# Fitting a helical minibinder to a STAS/SEC14 domain

The surface covered by this binder was a largely hydrophobic groove in a STAS/SEC14 domain-containing protein from Reyranella sp. CPCC 100927. Helices formed its walls and strands its floor, with serines and arginines along the edges.

Target sequence: MPIKWSVDHNARLVRVLATGAPTTADYAEMIAAIQAEGTVGYRSIIVSRGLSNVPAGDFAAWAETAAARANTAVSGGQIALVPSSDAGREIGAYFIKRLRGRRPCAVFDNVADALAWLGLPPDTPTDPD

Starting binder: NNYTKKEVAAAIPDFPILVLMAFYQSSAPKAEDEEEQEEFQEEILEIIEEAEEMIEEMLRRAQ

Predicted complex (target, then binder):
Amino acid sequence: MPIKWSVDHNARLVRVLATGAPTTADYAEMIAAIQAEGTVGYRSIIVSRGLSNVPAGDFAAWAETAAARANTAVSGGQIALVPSSDAGREIGAYFIKRLRGRRPCAVFDNVADALAWLGLPPDTPTDPD
Amino acid sequence: NNYTKKEVAAAIPDFPILVLMAFYQSSAPKAEDEEEQEEFQEEILEIIEEAEEMIEEMLRRAQ
């Protein structure tokens, strides 16, 4: 599975691990599952490892889907992104800059710094079960 | 920046994950005012378009 996730209700944390070549359907499945668990206000840690290219045409369709479904959160927890590369950090940092008016987001080069920013213990599990 | 084209391409998938998590998990309740909802949706599409332009520039600069 290119995207794995788990919801930790005790820590109020969503864990996401992305590997390989996620498709639009993989993203939609993840979001539907996370929303069904009841995660409004939860913090999130998103770790990427060894991702493959996403076709550009899929990105446009994905963007339309995101825009049509937006506007449903009451409040958002922090989102920490740990991309697999410096290029991923540069892309993520741009997007995070645009999101800061709506949600606390940050990008990191390692899991330990992300956990510290989230206010979580350094031994917090980040791999989904 | 000394990225290869492969490195930039492999980084693109981080983007959809962040957008989905930001907008679906944390989105405000749907606006009752259709004009406010349309403005929000336009803002999201504008952000995504700007990010696509940035990614294309990174690809052009890449080795």
């Amino acid at each position: 599975m290119p995207i794995k996730w788990s919801v930790d209700h005790n820590a109020r944390l969503v864990r996401v691990l992305a590997t390989g070549a996620p498709t639009t359907a993989d993203y939609a499945e993840m979001i539907a599952a996370i929303q069904a668990e009841g995660t409004v206000g939860y913090r999130s840690i998103i770790v990427s490892r060894g991702l493959s290219n996403v076709p550009a045409g899929d990105f446009a369709a994905w963007a339309e889907t995101a825009a049509a479904r937006a506007n449903t959160a009451v409040s958002g927890g922090q989102i920490a992104l740990v991309p697999s590369s410096d290029a991923g950090r540069e892309i993520g940092a741009y997007f995070i800059k645009r999101l800061r008016g709506r949600r606390p987001c940050a990008v990191f080069d390692n899991v330990a710094d992300a956990l510290a920013w989230l206010g979580l213990p350094p031994d917090t599990p980040t791999d989904p079960d | 920046n000394n990225y290869t084209k492969k490195e930039v391409a492999a980084a693109i998938p981080d983007f959809p994950i962040l957008v989905l998590m930001a907008f679906y998990q944390s989105s405000a309740p749907k606006a009752e005012d259709e004009e406010e909802q349309e403005e929000f949706q336009e803002e999201i599409l504008e952000i995504i378009e700007e990010a696509e332009e940035m990614i294309e520039e990174m690809l052009r600069r890449a080795q």

The 63-residue minibinder laid its first helix in the groove and its second across the target helices bearing A67 and Y94. All structures and binding effects here came from computation, not experiment. Each variant was compared with the parent sequence, the best design up to that point, and every mutation was in the binder.

## Along the groove

The first variant combined N1K and D14S. Binder N1 had hydrogen-bonded to target E90, while D14 bonded to target S48 and touched P83. Predicted binding held, and the parent sequence stayed. The lysine scarcely reached E90, but the serine kept the S48 bond, which may have cushioned the change.

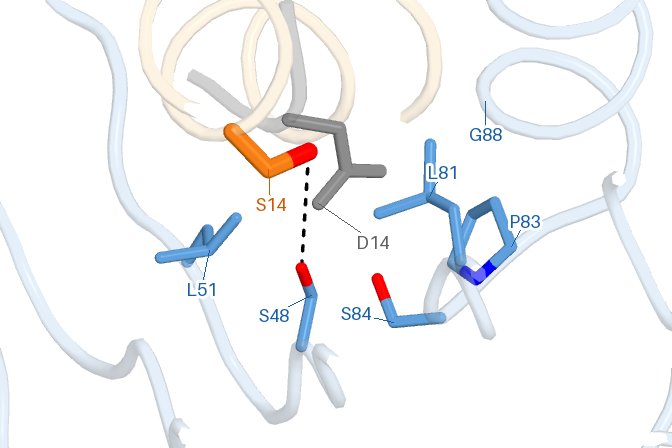
D14S near target S48 and P83, with the old side chain gray, the new one orange and target residues blue. Only one of the repeated predictions is pictured each time, with dashes for its possible hydrogen bonds; a bond that most other predictions lack is treated as absent in the text.

L20V shortened a leucine resting against target Y27, I31 and W62. The variant was predicted to bind about as tightly as the parent sequence and was set aside. Valine lost Y27 but kept the other two, apparently enough hydrophobic contact here.

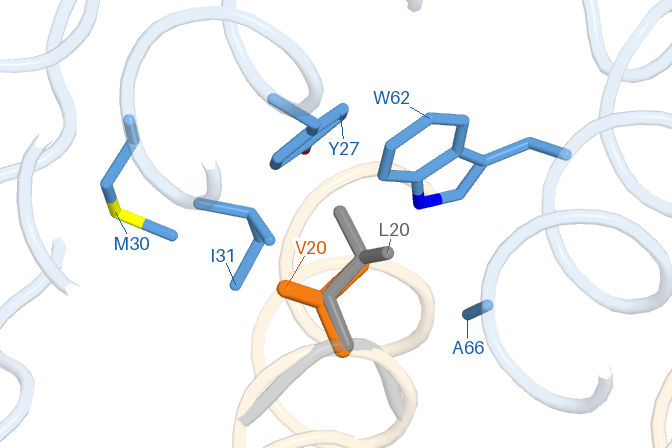
L20V among target Y27, I31 and W62.

D14E lengthened the acidic side chain beside target S48 and P83. Carrying it, the binder was expected to attach more firmly, and it became the parent sequence. Glutamate kept both contacts and added target L51, suggesting that the extra methylene filled the site better.

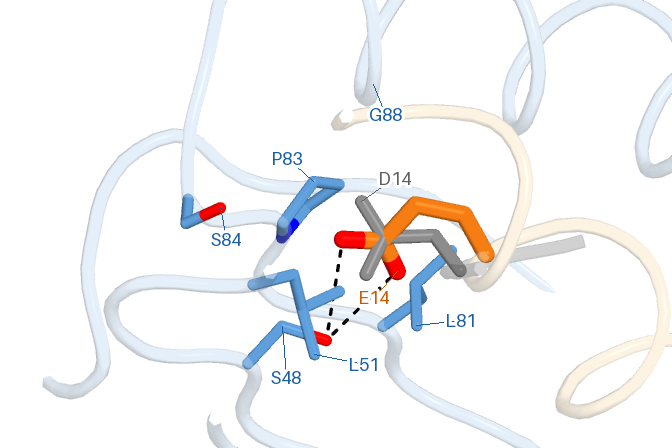
D14E beside target S48, L51 and P83.

L18E, Y24H and M54V came together. The leucine had touched target L81, F95 and I96, the tyrosine I31, I34, Q35 and T39, and the methionine I91 and Y94. Predicted affinity worsened. The binder shifted, pairing its new glutamate with target R69 and moving the histidine to target L99 and R102. A charge in a greasy site plausibly encouraged the move, though no mutation was tested alone.

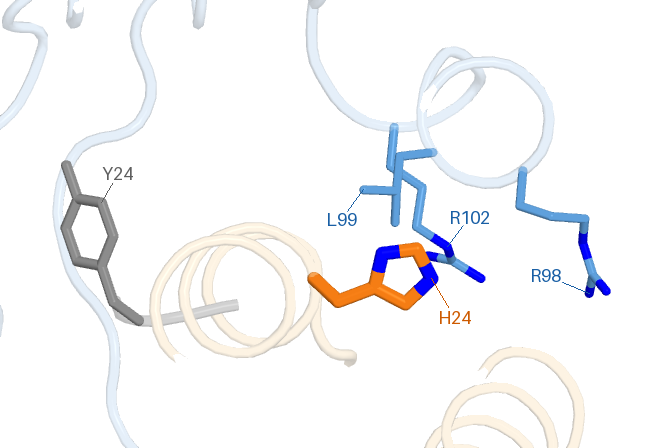
Y24H near target R98, L99 and R102, with the old binder laid onto the new pose.

## Around target W62 and A67

Next were A28S, I48F and E52Q. Binder I48 had rested on target A63, while A28 and E52 only grazed target N71 and A60, respectively. Modelled binding held, and none was kept. Phenylalanine spread onto target W62 and A66, but the added contact brought no clear benefit.

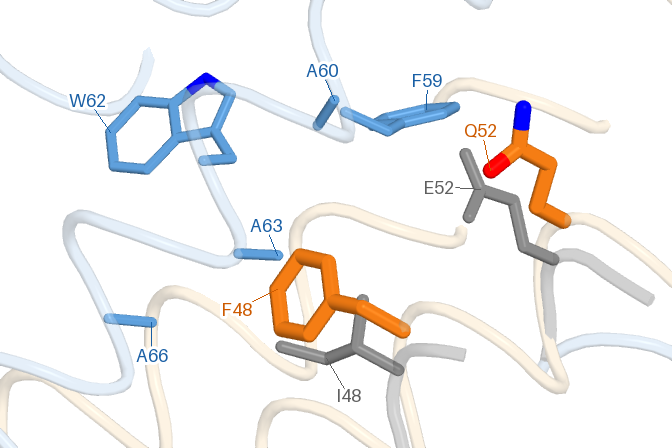
I48F and E52Q near target F59, A60, W62, A63 and A66.

P16I replaced a proline against target Y27, F59 and W62, and I44A trimmed an isoleucine against target A67 and A70. This binder was predicted to bind far more tightly and became the parent sequence. The new isoleucine kept Y27 and F59, and the alanine kept A67. Those reduced contacts do not explain the gain. Removing proline may have steadied the first helix, or alanine may have let the second settle closer.

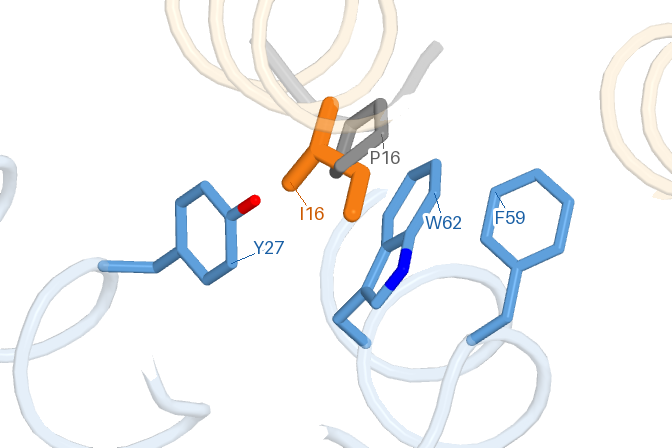
P16I against target Y27, F59 and W62.

## The arginine rim

F40H, E43K and M58G altered the second helix. The phenylalanine had lain against target A70, N71, T72, R102 and R103, the glutamate had paired with target R98, R100 and R102, and the methionine had touched target E90 and I91. The variant was expected to attach far less firmly. No reliable pose emerged, so repulsion between lysine and the arginines remained only a plausible contributor.

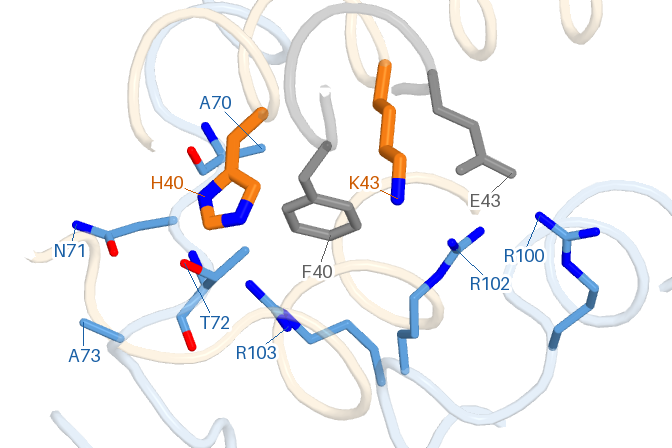
F40H and E43K near target N71, R100 and R102, with the variant laid onto the earlier design's pose.

V8A, Q41D and E43N changed a valine grazing target A87, a glutamine bonded to the backbone of target A68 and A70, and that same glutamate. Computed affinity fell sharply. The shorter side chains at 41 and 43 lost their hydrogen bonds and salt bridges, suggesting that reach and charge mattered along this rim.

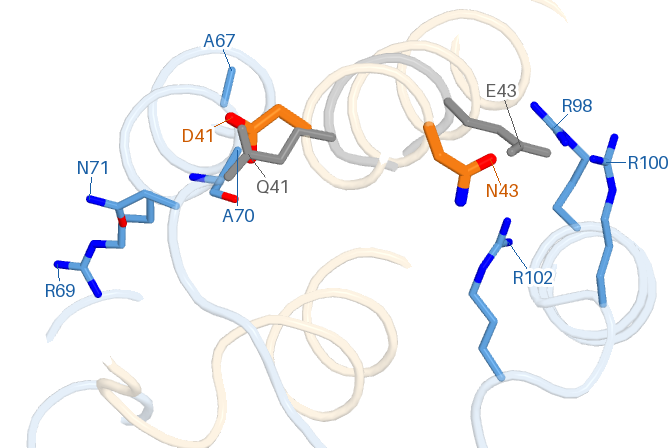
Q41D and E43N near target A70, R98 and R102.

Y3N and F40Y changed the tyrosine touching target D86, A87 and E90, and the phenylalanine beside target R102 and R103. Predicted binding worsened. Asparagine kept only A87, giving up a hydrogen bond to E90, and the new tyrosine lost R103. Either loss could have contributed.

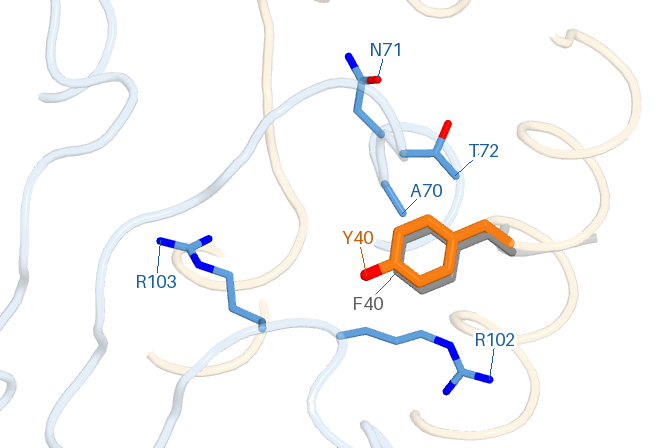
F40Y among target A70, N71, T72, R102 and R103.

## Polar anchors and groove walls

E14R, L45E and E50R each altered a charge. Binder E14 had bonded to target S48 and S84, L45 had touched target A63, E64 and A67, and E50 had engaged target Y94 and R98. The variant was predicted to bind far less tightly. It could not be placed with confidence, though setting like charges beside target E64 and R98 offered a possible explanation.

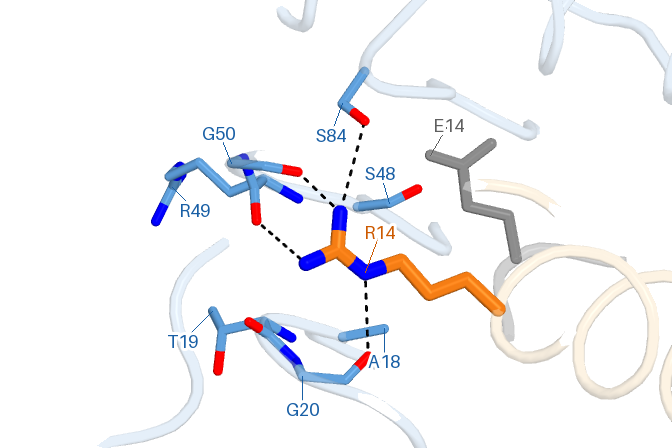
E14R near target S48, R49 and S84.

Y3D, L20F and S26W replaced the tyrosine bonded to target E90, the leucine on target Y27 and a serine skimming target Q35 and R69. Modelled attachment was far less firm. Aspartate made no lasting contact, while both new rings pressed on target I31 and its neighbors. Repulsion from the target's acidic D86 and E90, or crowding in the groove, may have been responsible.

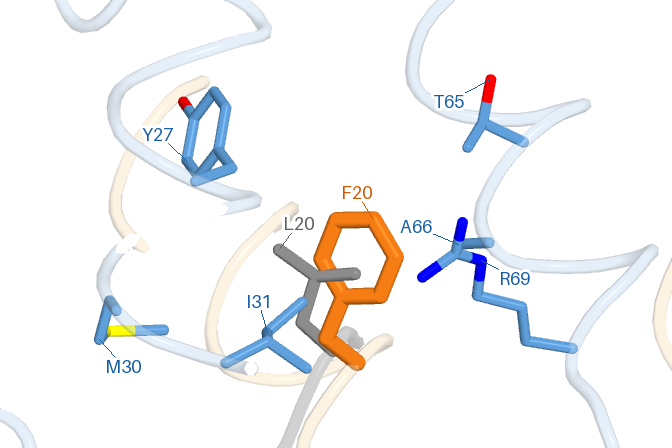
L20F among target Y27, I31, T65 and A66.

Q37A and E50M removed polar groups. The glutamine had bonded to target A70 and T72, and the glutamate to target Y94 and R98. Predicted affinity declined. Alanine lost steady contact, and methionine touched Y94 and R98 without the hydrogen bond or salt bridge, so packing seemed an incomplete substitute.

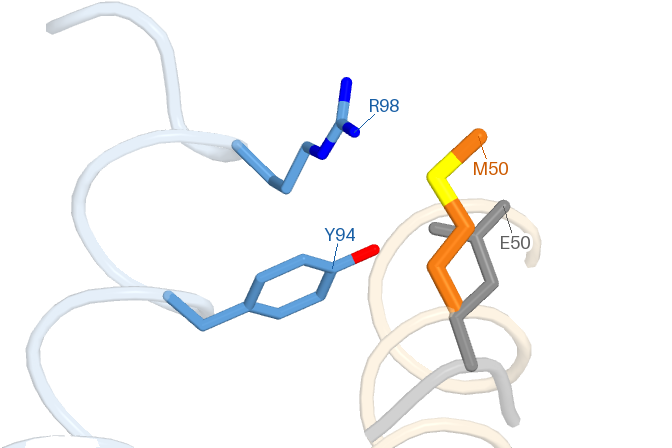
E50M beside target Y94 and R98.

E7P changed a single residue that had leaned on target S85. Computed binding worsened greatly. Proline made no stable contact, and binder Y3 lost its hold on target D86, A87 and E90. Lacking a backbone amide hydrogen, proline may have distorted the start of the helix and displaced the preceding loop.

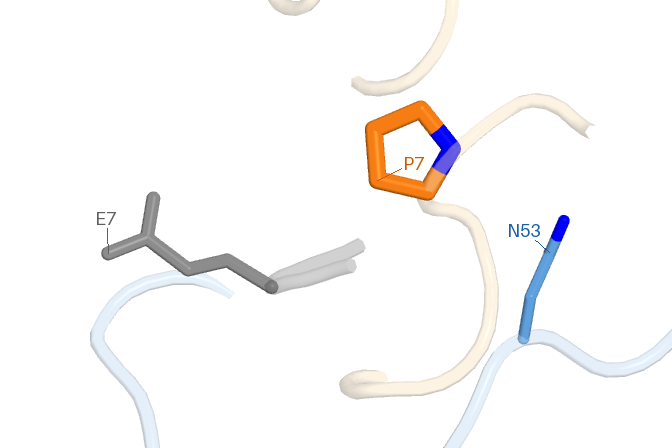
E7P near target N53, with the old binder laid onto the new pose.

L20N, Q37M and I47F replaced the leucine on target Y27, the glutamine bonded to target A70 and T72, and an isoleucine on target F95 and R98. The binder was predicted to bind much less tightly. Asparagine met target W62, methionine touched only target N71, and phenylalanine kept the isoleucine's partners. Burying a polar amide where valine had been tolerated was one likely cost.

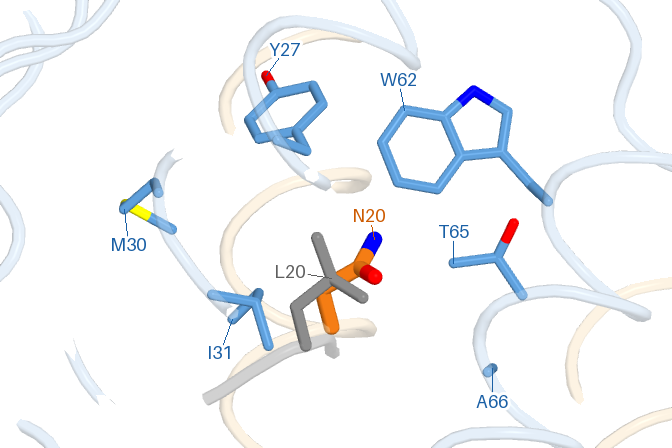
L20N near target Y27, I31 and W62.

## Between target P22 and S84

A10D, P13M and E14M came as a set. The alanine had touched target G50 and L51, the proline P22, Y27 and L51, and the glutamate S48, P83 and S84. This variant was expected to attach less firmly. Aspartate bonded to target S48, S84 and S85, and both methionines found packing partners, yet binder I17 lost target I3 and V16. The new bonds may have come at the expense of seating on the groove floor.

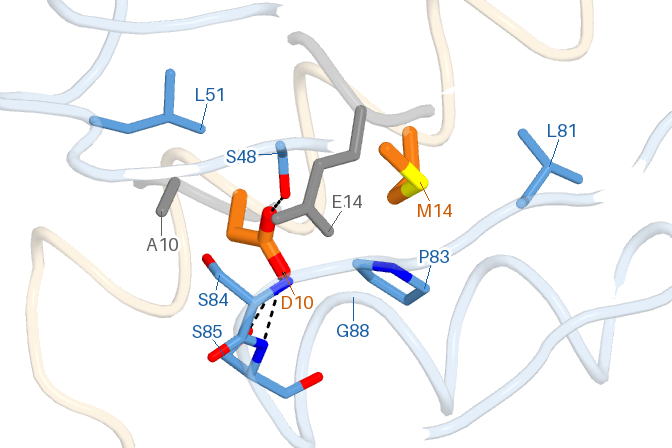
A10D and E14M near target S48, P83, S84 and S85.

P13D, F23L and E52F changed that same proline, a phenylalanine on target A70, F95 and L99, and a glutamate on target F59. Predicted affinity improved, and all three entered the parent sequence. Aspartate hydrogen-bonded to target Y27 and S52, leucine touched target A66, A70 and F95, and the new ring met F59. Both hydroxyl bonding and aromatic packing could have helped.

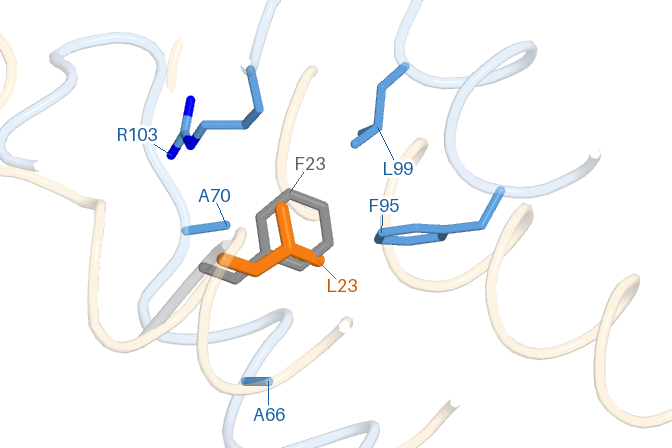
F23L among target A66, A70, F95 and L99.

D13K and A51W replaced the aspartate bonded to target Y27 and S52 and an alanine just brushing target I91 and Y94. Modelled binding worsened greatly. Lysine bonded instead to target S48 and the G20 backbone, while tryptophan touched I91. The rearranged bonds or the added bulk may have unsettled the fit.

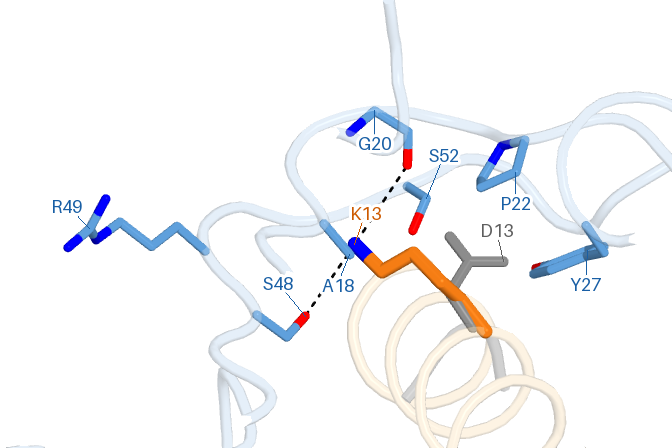
D13K near target G20, Y27, S48 and S52.

## The whole interface

The best design carried P13D, D14E, P16I, F23L, I44A and E52F. It had a confidently modelled interface and was predicted to bind far better than the starting binder.

Final sequence: NNYTKKEVAAAIDEFIILVLMALYQSSAPKAEDEEEQEEFQEEALEIIEEAFEMIEEMLRRAQ

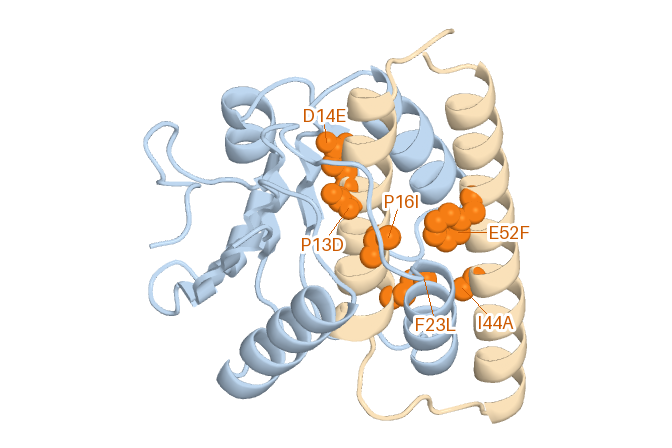
The final complex, with the target pale blue, the binder pale orange and side chains that differ from the start as orange spheres.

The predictions favored a hydrophobic first helix, with binder positions 15 to 21 filling the groove around target Y27, I46 and F95. Beside that stretch, they favored glutamate at binder position 14, reaching the target's serines, the only gain traced to a single mutation. Isoleucine at 16 and alanine at 44 helped as a pair, as did aspartate at 13, leucine at 23 and phenylalanine at 52 as a trio.

Around the edges, the favored binders kept Y3 against target E90, F40 and Q41 beside target A70, and the acidic E43 and E50 facing the target's arginines. The predictions disfavored proline at binder position 7. Less certainly, because the mutations came in groups, they also argued against positive charges at 13, 14, 43 and 50, polar side chains at 18 and 20, and large rings at 20, 26 and 51.